Researcher: The target is Complex 1 LYR protein domain-containing protein, from Agaricomycetes.

Target sequence: MASQPTRLRVLALYKELHRLGRDYDPSYNFHGKLRRMFEKNKDLTDEAEIEKAIKFGEYIKNETLALYSLRKYRHLRRMYPPNTKPDS

Starting binder sequence: SKLSLEELKYLLEDLLFDLQYMREIIGGEEEDYPYVFLKIPPNMSKEEAIKFIMKKAEETVEEIKKKLEENPEYKEKFEDLFKEYEYLKKIVNQ

In silico complex, binder last:
Amino acid sequence: MASQPTRLRVLALYKELHRLGRDYDPSYNFHGKLRRMFEKNKDLTDEAEIEKAIKFGEYIKNETLALYSLRKYRHLRRMYPPNTKPDS
Amino acid sequence: SKLSLEELKYLLEDLLFDLQYMREIIGGEEEDYPYVFLKIPPNMSKEEAIKFIMKKAEETVEEIKKKLEENPEYKEKFEDLFKEYEYLKKIVNQ
Repeated sequence: MASQPTRLRVLALYKELHRLGRDYDPSYNFHGKLRRMFEKNKDLTDEAEIEKAIKFGEYIKNETLALYSLRKYRHLRRMYPPNTKPDS
Repeated sequence: SKLSLEELKYLLEDLLFDLQYMREIIGGEEEDYPYVFLKIPPNMSKEEAIKFIMKKAEETVEEIKKKLEENPEYKEKFEDLFKEYEYLKKIVNQ
């Protein structure tokens, strides 16, 4: 049984990955892959193997965020042409 | 101001994630952790998923409220989340 900090990390990670899948290309079936990944790992009890699985999920999250940032920039330029005042 | 069923489903999913997270913080049992979300298959209709998620949110809120009665010093910490729950519950029931 995983520790509370580990369970909180897993729940937060699942939420973040699930939310990212909302905007993914439907043909990739992001949510189906996410579901299978968590079902495969749900019975892990070894903390080292759990940490390894979490790190892989965090890697997927970061790669997807980078891709979405690039795609969102392209979309926003099409809908909202750049103005002359760059702010943060 | 009208939410699509997809948008409402997403807001309810986020609410349920947040409720499960807060239940874990106050020492809730892990019986449904995080498996409630594995029970919502992607092919369930949006209306069915909304009803399922809303029911689970209500159950989770009642568990949290029982724990908060035993530990009233923590009630302020959950106020914003409960306000969001009540707001979405009204939308679902309209």

Every structure and verdict discussed here is computed, not measured in a binding experiment. The first candidate is S1E/I25F/L38E. S1 is at the binder's N-terminus, I25 near the end of helix 1 and L38 in helix 2. How does it compare with the starting design?

Modeller: It is a much poorer predicted binder, so the starting design remains the running best. The binder's I25 packs against the target's L8. Its L38 packs against the target's Y14, R35 and E39, and its backbone hydrogen-bonds to R35. S1 has no steady contact. With all three substitutions in place, the prediction no longer settles on a reliable placement, so there are no new contacts to read. One plausible problem is E38, which puts a negative charge where a greasy side chain sat beside the target's own E39. The three changes came together, though, so none can be blamed alone.

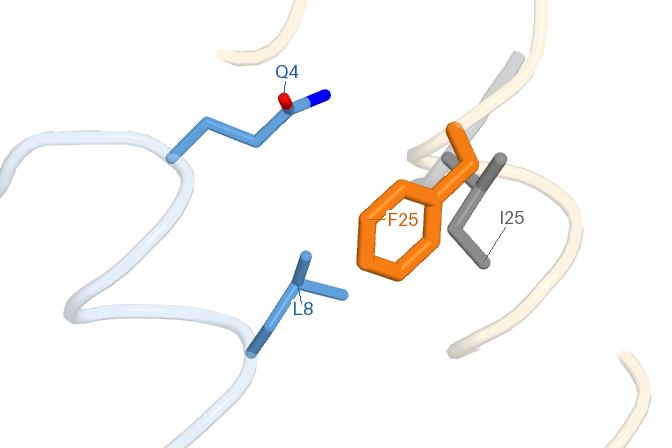
I25F near the target's Q4 and L8, with the variant laid onto the earlier design's pose; the old side chain is gray, the new one orange and the target's residues blue. Only one of the repeated predictions is pictured each time, with dashes for its possible hydrogen bonds; the discussion ignores those that don't recur across predictions.

Researcher: Next is a single substitution in the middle of helix 1, D14Q. What happens when that acid becomes a neutral amide?

Modeller: D14Q comes out behind in the prediction, and D14 stays. In the running best, the binder's D14 forms salt bridges with the target's R19 and R22 and packs against R19. Q14 packs against the target's K15 instead and has no salt bridge. Two neighbors also lose contacts to the target's R22: the backbone hydrogen bond from the binder's Y10 and the salt bridge from its E13. The likely reason is charge: this stretch of the target is rich in basic residues, and glutamine cannot offer them a negative partner.

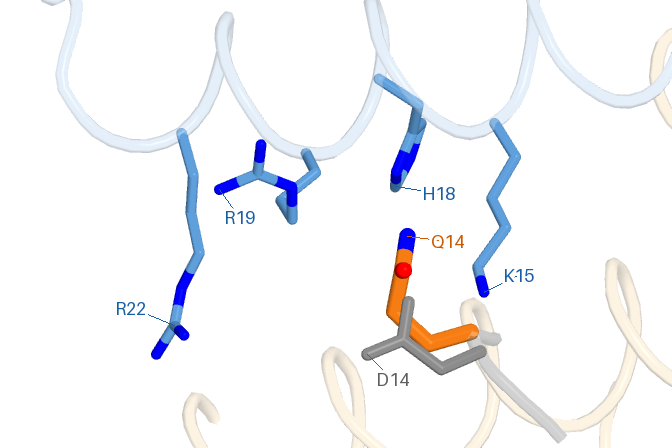
D14Q beside the target's K15, H18, R19 and R22.

Researcher: One turn further along helix 1 there is another acid. The candidate is D18N/P41S, with P41 in the loop after helix 2.

Modeller: This pair is a poorer predicted binder, and neither change is kept. The binder's D18 makes a salt bridge with the target's K15, while N18 makes only a hydrogen bond to it. At position 41, proline and serine alike have no more than a faint contact with the target's R35. Losing the charge pairing at position 18 is the more visible change and may explain the result, but the two substitutions were not separated.

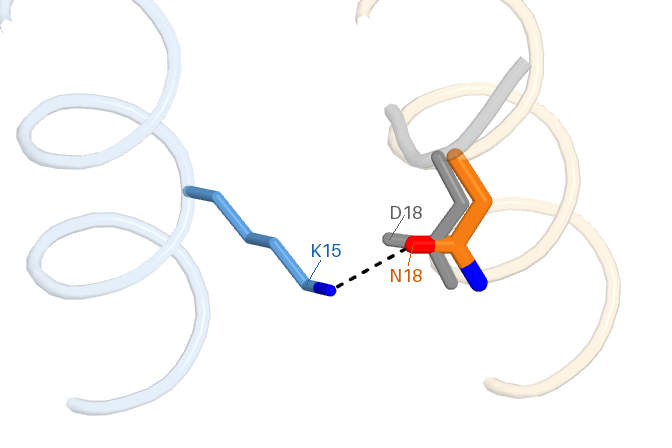
D18N beside the target's K15.

Researcher: P34 opens helix 2. What does P34Y do, swapping a compact proline for a large aromatic side chain?

Modeller: P34Y is a better predicted binder and becomes the running best. The binder's P34 only grazes the target's L11 and Y14, whereas Y34 packs firmly against V10 and L11. The binder's L38 also gains packing against the target's F38. There is a cost, because the binder's E30 loses its packing on the target's M1 and its salt bridge with R7. The extra aromatic surface over a greasy patch probably outweighs that loss.

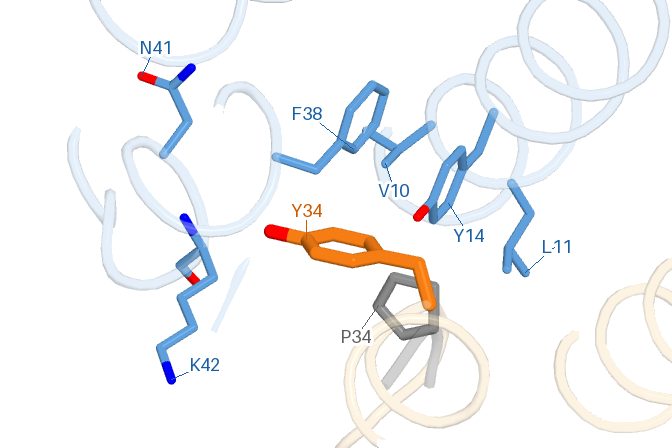
P34Y among the target's V10, L11, Y14, F38, N41 and K42.

Researcher: Keeping Y34, the next candidate changes three helix 1 positions at once: Y10F/Y21M/I25Q.

Modeller: The trio comes out ahead in the prediction, and all three substitutions are carried forward. F10 gives up the backbone hydrogen bond to the target's R22 but packs more widely, against H18, R19 and R22. The binder's Y21 touched only the target's L8; M21 reaches L8, L11 and A12. Q25 still packs against L8, though the backbone hydrogen bond to the target's Q4 is lost. Elsewhere, the binder's E13 and D14 lose their salt bridges with R22, while E13 gains a hydrogen bond to H18. The side chain of Y34 now hydrogen-bonds to the backbone of the target's F38. Broader packing at positions 10 and 21 may be what helps, but the prediction scores only the set.

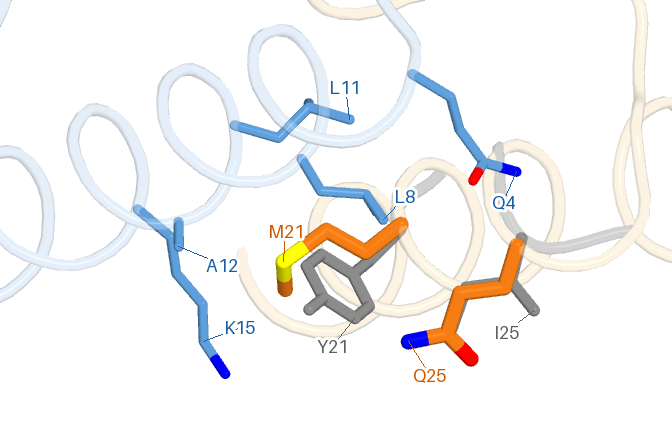
Y21M and I25Q near the target's Q4, L8, L11, A12 and K15.

Researcher: Two neighboring tyrosines now sit where the loop meets helix 2. What if both become tryptophan, as Y33W/Y34W?

Modeller: The double substitution is predicted to be harmful, so both tyrosines stay. W33 keeps the contacts Y33 had, with the target's R7, V10 and L11. The visible change is at position 34. Y34 packs against the target's V10, Y14, F38 and K42 and hydrogen-bonds to the backbone of F38. W34 keeps F38 and K42 and adds N41, but loses V10, Y14 and that hydrogen bond. Greater size apparently doesn't make up for what the tyrosine was doing, although the pair was tested only together.

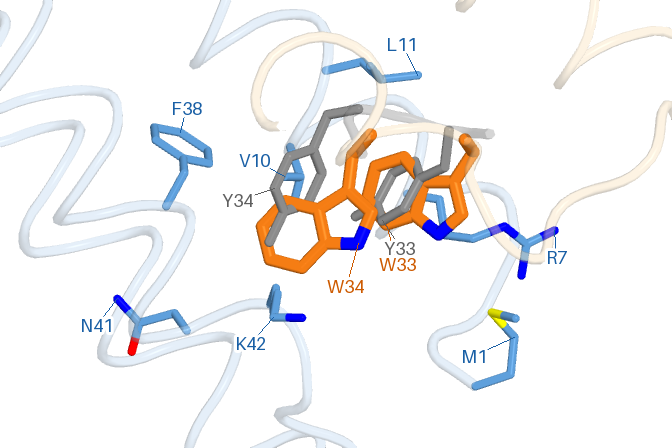
Y33W and Y34W with the target's M1, R7, V10, L11, F38, N41 and K42.

Researcher: D32, in the loop just before those tyrosines, becomes its neutral counterpart: D32N.

Modeller: D32N is a much poorer predicted binder, and D32 stays. Neither side chain has a steady contact with the target, so the cause isn't local to the interface. The recorded losses are next door, where the binder's Y34 no longer packs against the target's Y14 or hydrogen-bonds to the backbone of F38. The substitution may disturb how the loop presents Y34, but the contacts don't prove it or account for so large a drop.

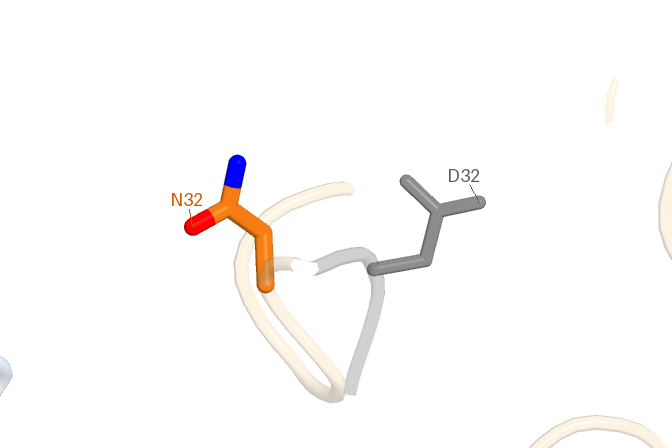
D32N in the binder's loop, with no target residue close enough to be drawn.

Researcher: Next come two tyrosine-to-leucine changes plus one in helix 1: E7Q/Y33L/Y35L.

Modeller: That candidate falls far behind in the prediction and is dropped. Position 7 brushes the target's R22 with either residue. L33 retains only a faint touch on L11, where Y33 packed against R7, V10 and L11. L35 has no steady contact, whereas the side chain of Y35 packs on the target's K42 and hydrogen-bonds to its backbone. Y34 also loses its packing on Y14 and its hydrogen bond to F38. Leucine has neither an aromatic ring nor a hydroxyl, which fits these losses, but the three changes can't be ranked against one another.

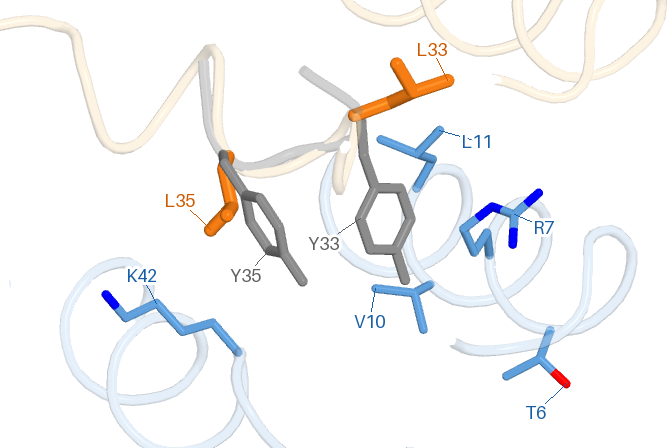
Y33L and Y35L near the target's T6, R7, V10, L11 and K42.

Researcher: Take position 35 alone, then. Y35N removes the ring but leaves a polar side chain.

Modeller: Y35N is a much poorer predicted binder; the tyrosine remains. N35 only grazes the target's K42, losing both the packing and the hydrogen bond to that residue's backbone. The binder's F10 also stops packing against the target's H18. Polarity alone seems a poor substitute for a tyrosine's combination of ring and hydroxyl.

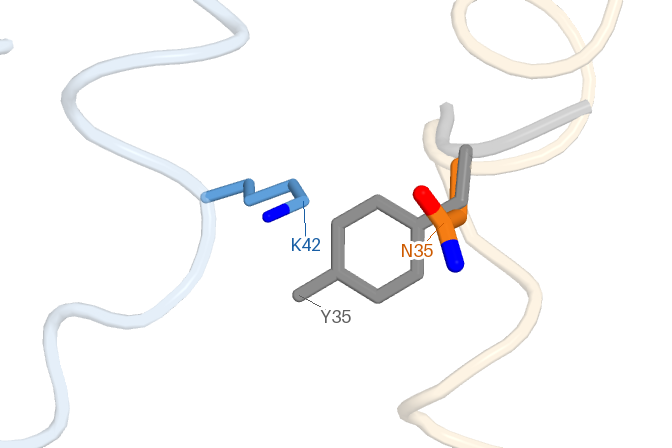
Y35N beside the target's K42.

Researcher: And Y35F, which keeps the ring but removes the hydroxyl?

Modeller: Y35F also comes out behind, though not by the wide margin of Y35N. F35 still packs on the target's K42, but the hydrogen bond to its backbone is gone. Since that is the only recorded contact change, the hydroxyl probably contributes to the predicted advantage of tyrosine. The running best keeps Y35.

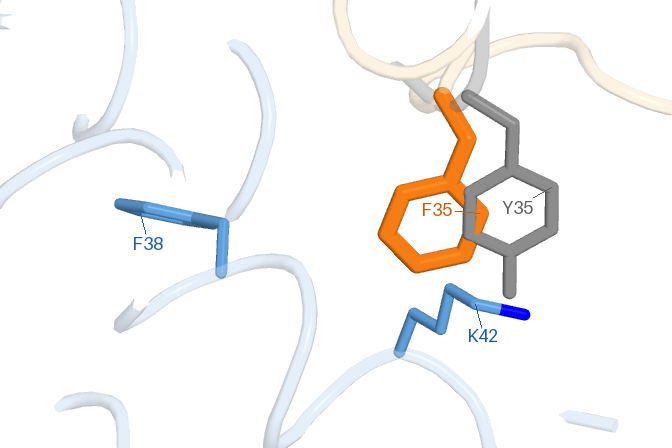
Y35F near the target's F38 and K42.

Researcher: Toward the end of helix 1, E24F replaces an acid with a bulky aromatic.

Modeller: E24F is predicted to be strongly harmful, and E24 is retained. The binder's E24 packs against the target's R7 and L8, makes a salt bridge with R7, and hydrogen-bonds to Q4 through its backbone. With F24, the prediction gives no dependable placement, so new contacts can't be compared. Phenylalanine cannot supply the negative charge that pairs with R7, which is a reasonable explanation for at least part of the loss.

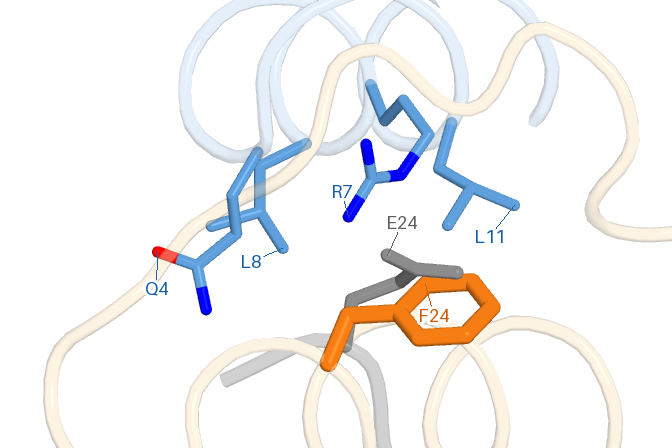
E24F near the target's Q4, R7, L8 and L11, with the variant laid onto the earlier design's pose.

Researcher: The next candidate is P41D/E76K, joining a loop position with one in helix 4.

Modeller: P41D/E76K is predicted to be helpful, and both substitutions join the running best. The contacts don't explain why. P41 had only a faint touch on the target's R35, and D41 has no steady contact. Position 76 has none before or after. The backbone hydrogen bond from the binder's I40 to the target's R35 is even lost. The benefit might come from the binder itself, but that is a guess, and the pair gives no way to divide the credit.

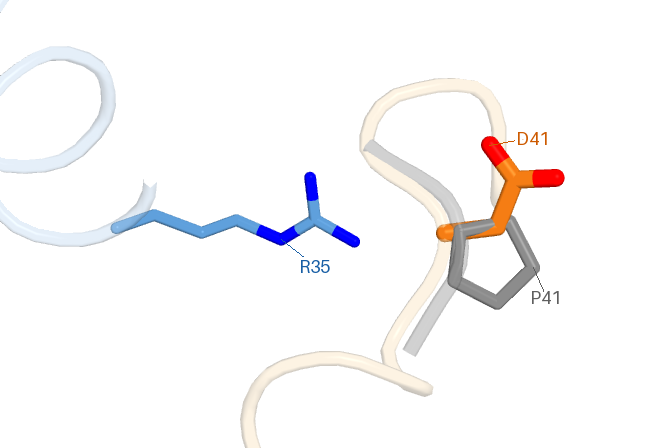
P41D near the target's R35.

Researcher: Back to the loop tyrosine, this time by itself: Y33F, which removes only a hydroxyl.

Modeller: It is a much poorer predicted binder, so Y33 stays. F33 keeps packing against the target's R7 and L11 but loses V10. Other contacts fade too: the binder's Q20 leaves L11, its M21 leaves L8, and Y35 loses its hydrogen bond to the backbone of K42. The binder's D14 gains packing on R19. No hydrogen bond from Y33 to the target was recorded, so the size of the drop isn't well explained by direct contacts.

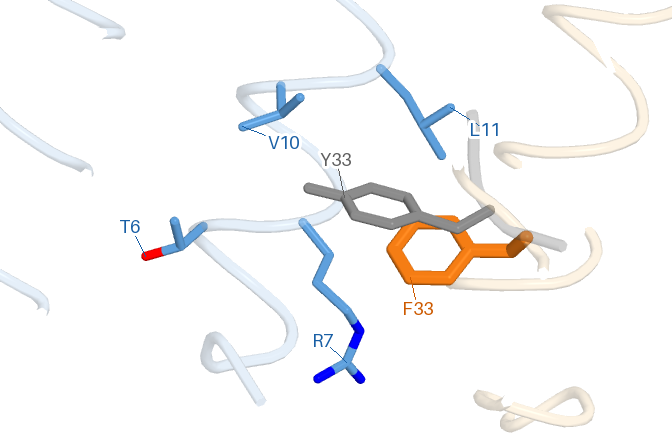
Y33F near the target's T6, R7, V10 and L11.

Researcher: In helix 2, two adjacent greasy residues become acids: F37E/L38E.

Modeller: This is a much poorer predicted binder, and both original residues remain. The binder's F37 packs against the target's Y14. Its L38 packs against R35 and E39, with a backbone hydrogen bond to R35. The double variant has no trustworthy placement. Two negative charges replacing greasy side chains, close to the target's E39, would plausibly be unfavorable, but the two effects can't be separated.

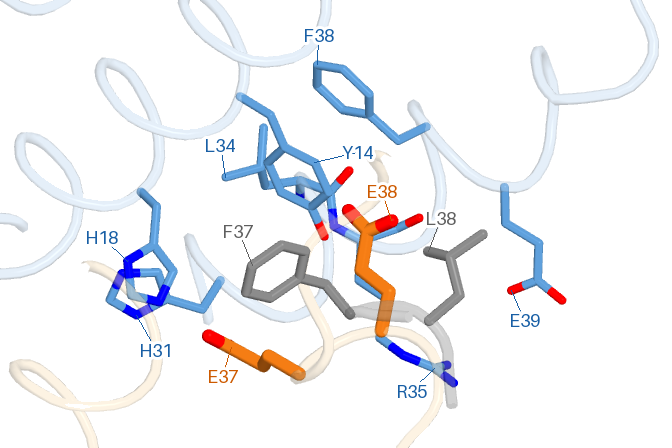
F37E and L38E near the target's Y14, H18, H31, L34, R35, F38 and E39, with the variant laid onto the earlier design's pose.

Researcher: F17L/Q25S shortens two helix 1 side chains. Does the interface tolerate that?

Modeller: Not in the prediction, where it comes out behind and is set aside. L17 keeps the target's Y14 and K15 but loses H18. S25 only grazes Q4 and L8, whereas Q25 packs against L8 and makes a backbone hydrogen bond to Q4. Some contacts appear elsewhere, including the binder's D18 packing on K15, but Y33 loses V10 and L11. Smaller side chains covering less of the target would fit the result, without showing which substitution matters more.

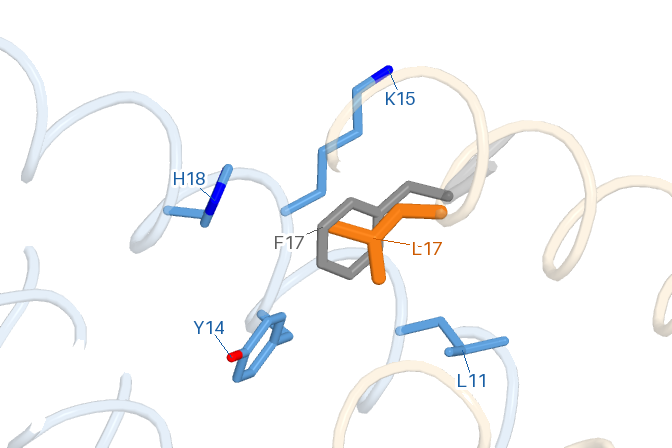
F17L near the target's L11, Y14, K15 and H18.

Researcher: M21 arrived as part of a trio. What does M21V show on its own?

Modeller: M21V is a poorer predicted binder, so methionine stays. M21 packs against the target's L8, L11 and A12; V21 reaches only L11. Both are greasy, so the likely difference is size, with the shorter valine covering less of the patch.

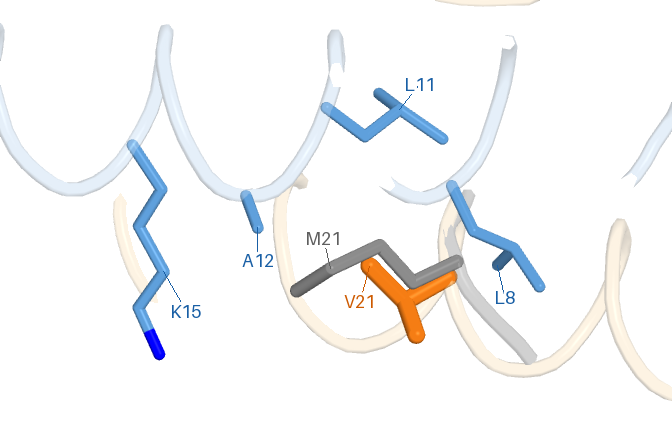
M21V near the target's L8, L11, A12 and K15.

Researcher: The next candidate is F10W/L38Q, a larger aromatic in helix 1 and a polar side chain in helix 2.

Modeller: It ends up far behind the running best in the prediction, and neither substitution is kept. The binder's whole pose shifts. W10 packs only on the target's R22, with a backbone hydrogen bond to it, while F10 also covered H18 and R19. Q38 keeps R35 but loses E39 and the backbone hydrogen bond. The binder's E13 and D14 gain salt bridges with R22, evidently without compensating. A polar replacement for a greasy leucine may contribute, but the shift and the pairing prevent a clear assignment.

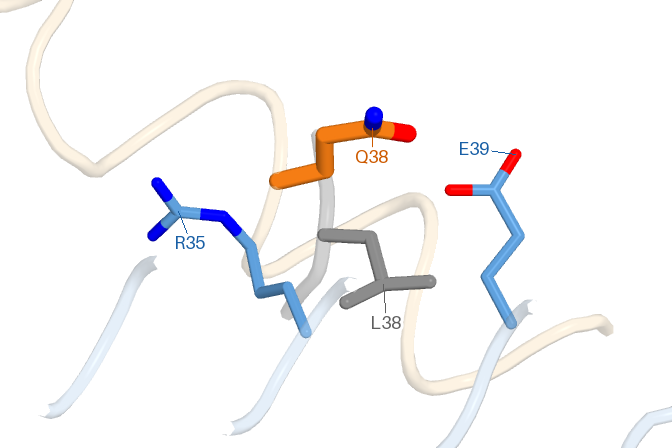
L38Q near the target's R35 and E39, with the old binder laid onto the new pose.

Researcher: Position 38 can also be made larger and still greasy. The candidate is Y33G/L38F.

Modeller: Together they make a poorer predicted binder, so Y33 and L38 stay. F38 on the binder packs more widely, against the target's Y14, R35, F38, E39 and K42, and keeps the backbone hydrogen bond to R35. G33, however, barely reaches L11 and loses R7 and V10. Y34 also loses its hydrogen bonds to the backbones of F38 and K42. Removing the side chain at position 33 may outweigh the added packing, but L38F has not been judged alone.

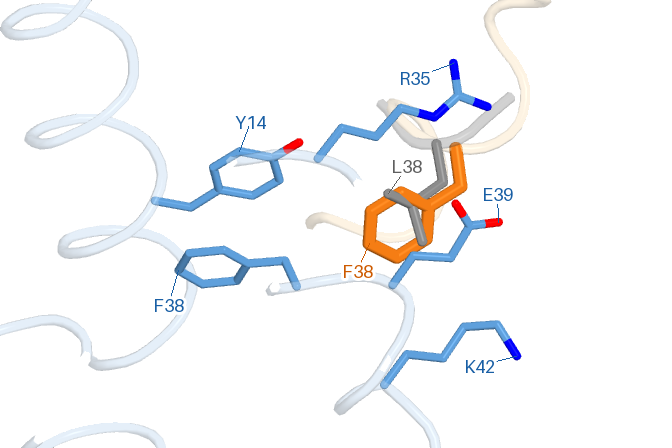
L38F near the target's Y14, R35, F38, E39 and K42.

Researcher: Which design is the overall best, and how far has it moved from the start?

Modeller: The overall best is the candidate that added P41D/E76K to P34Y and Y10F/Y21M/I25Q. It is a much better predicted binder than the starting design, with a confidently modelled interface.

Final binder sequence: SKLSLEELKFLLEDLLFDLQMMREQIGGEEEDYYYVFLKIDPNMSKEEAIKFIMKKAEETVEEIKKKLEENPEYKKKFEDLFKEYEYLKKIVNQ

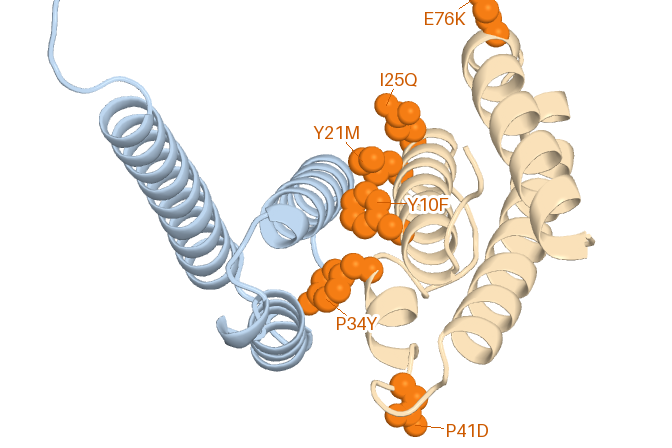
The whole final complex, with the target pale blue, the binder pale orange and the side chains that differ from the start shown as orange spheres.

Researcher: What does this target want from a binder?

Modeller: The predictions favor acids along helix 1 facing the target's basic residues. D14 pairs with R19 and E24 with R7, and replacing either alone is predicted to be harmful. D18 pairs with K15, though its neutral version was tested only alongside another change.

Between those acids, the helix needs greasy reach. M21 covers L8, L11 and A12 better than valine does. F10 and F17 look suitable as broad aromatics, but the evidence for each comes from combined substitutions. So does the case for Q25.

Where the loop meets helix 2, the predictions favor three tyrosines. Y33 covers R7, V10 and L11, and even phenylalanine falls far behind there. Y34 is a clear gain over proline, combining packing with hydrogen bonds to the backbones of F38 and K42. Y35 needs both its ring, to pack on K42, and its hydroxyl, to bond that residue's backbone. Further along, F37 and L38 supply greasy contact with Y14, R35 and E39.

What the predictions advise against is neutralizing D14, trimming M21, stripping the tyrosines of ring or hydroxyl, or placing acids at positions 37 and 38, with the caveat that the acids there were never tested singly. D32 also deserves to be kept, even though its contacts don't say why. The gain from P41D/E76K is a reminder that a predicted improvement need not come with a visible new contact.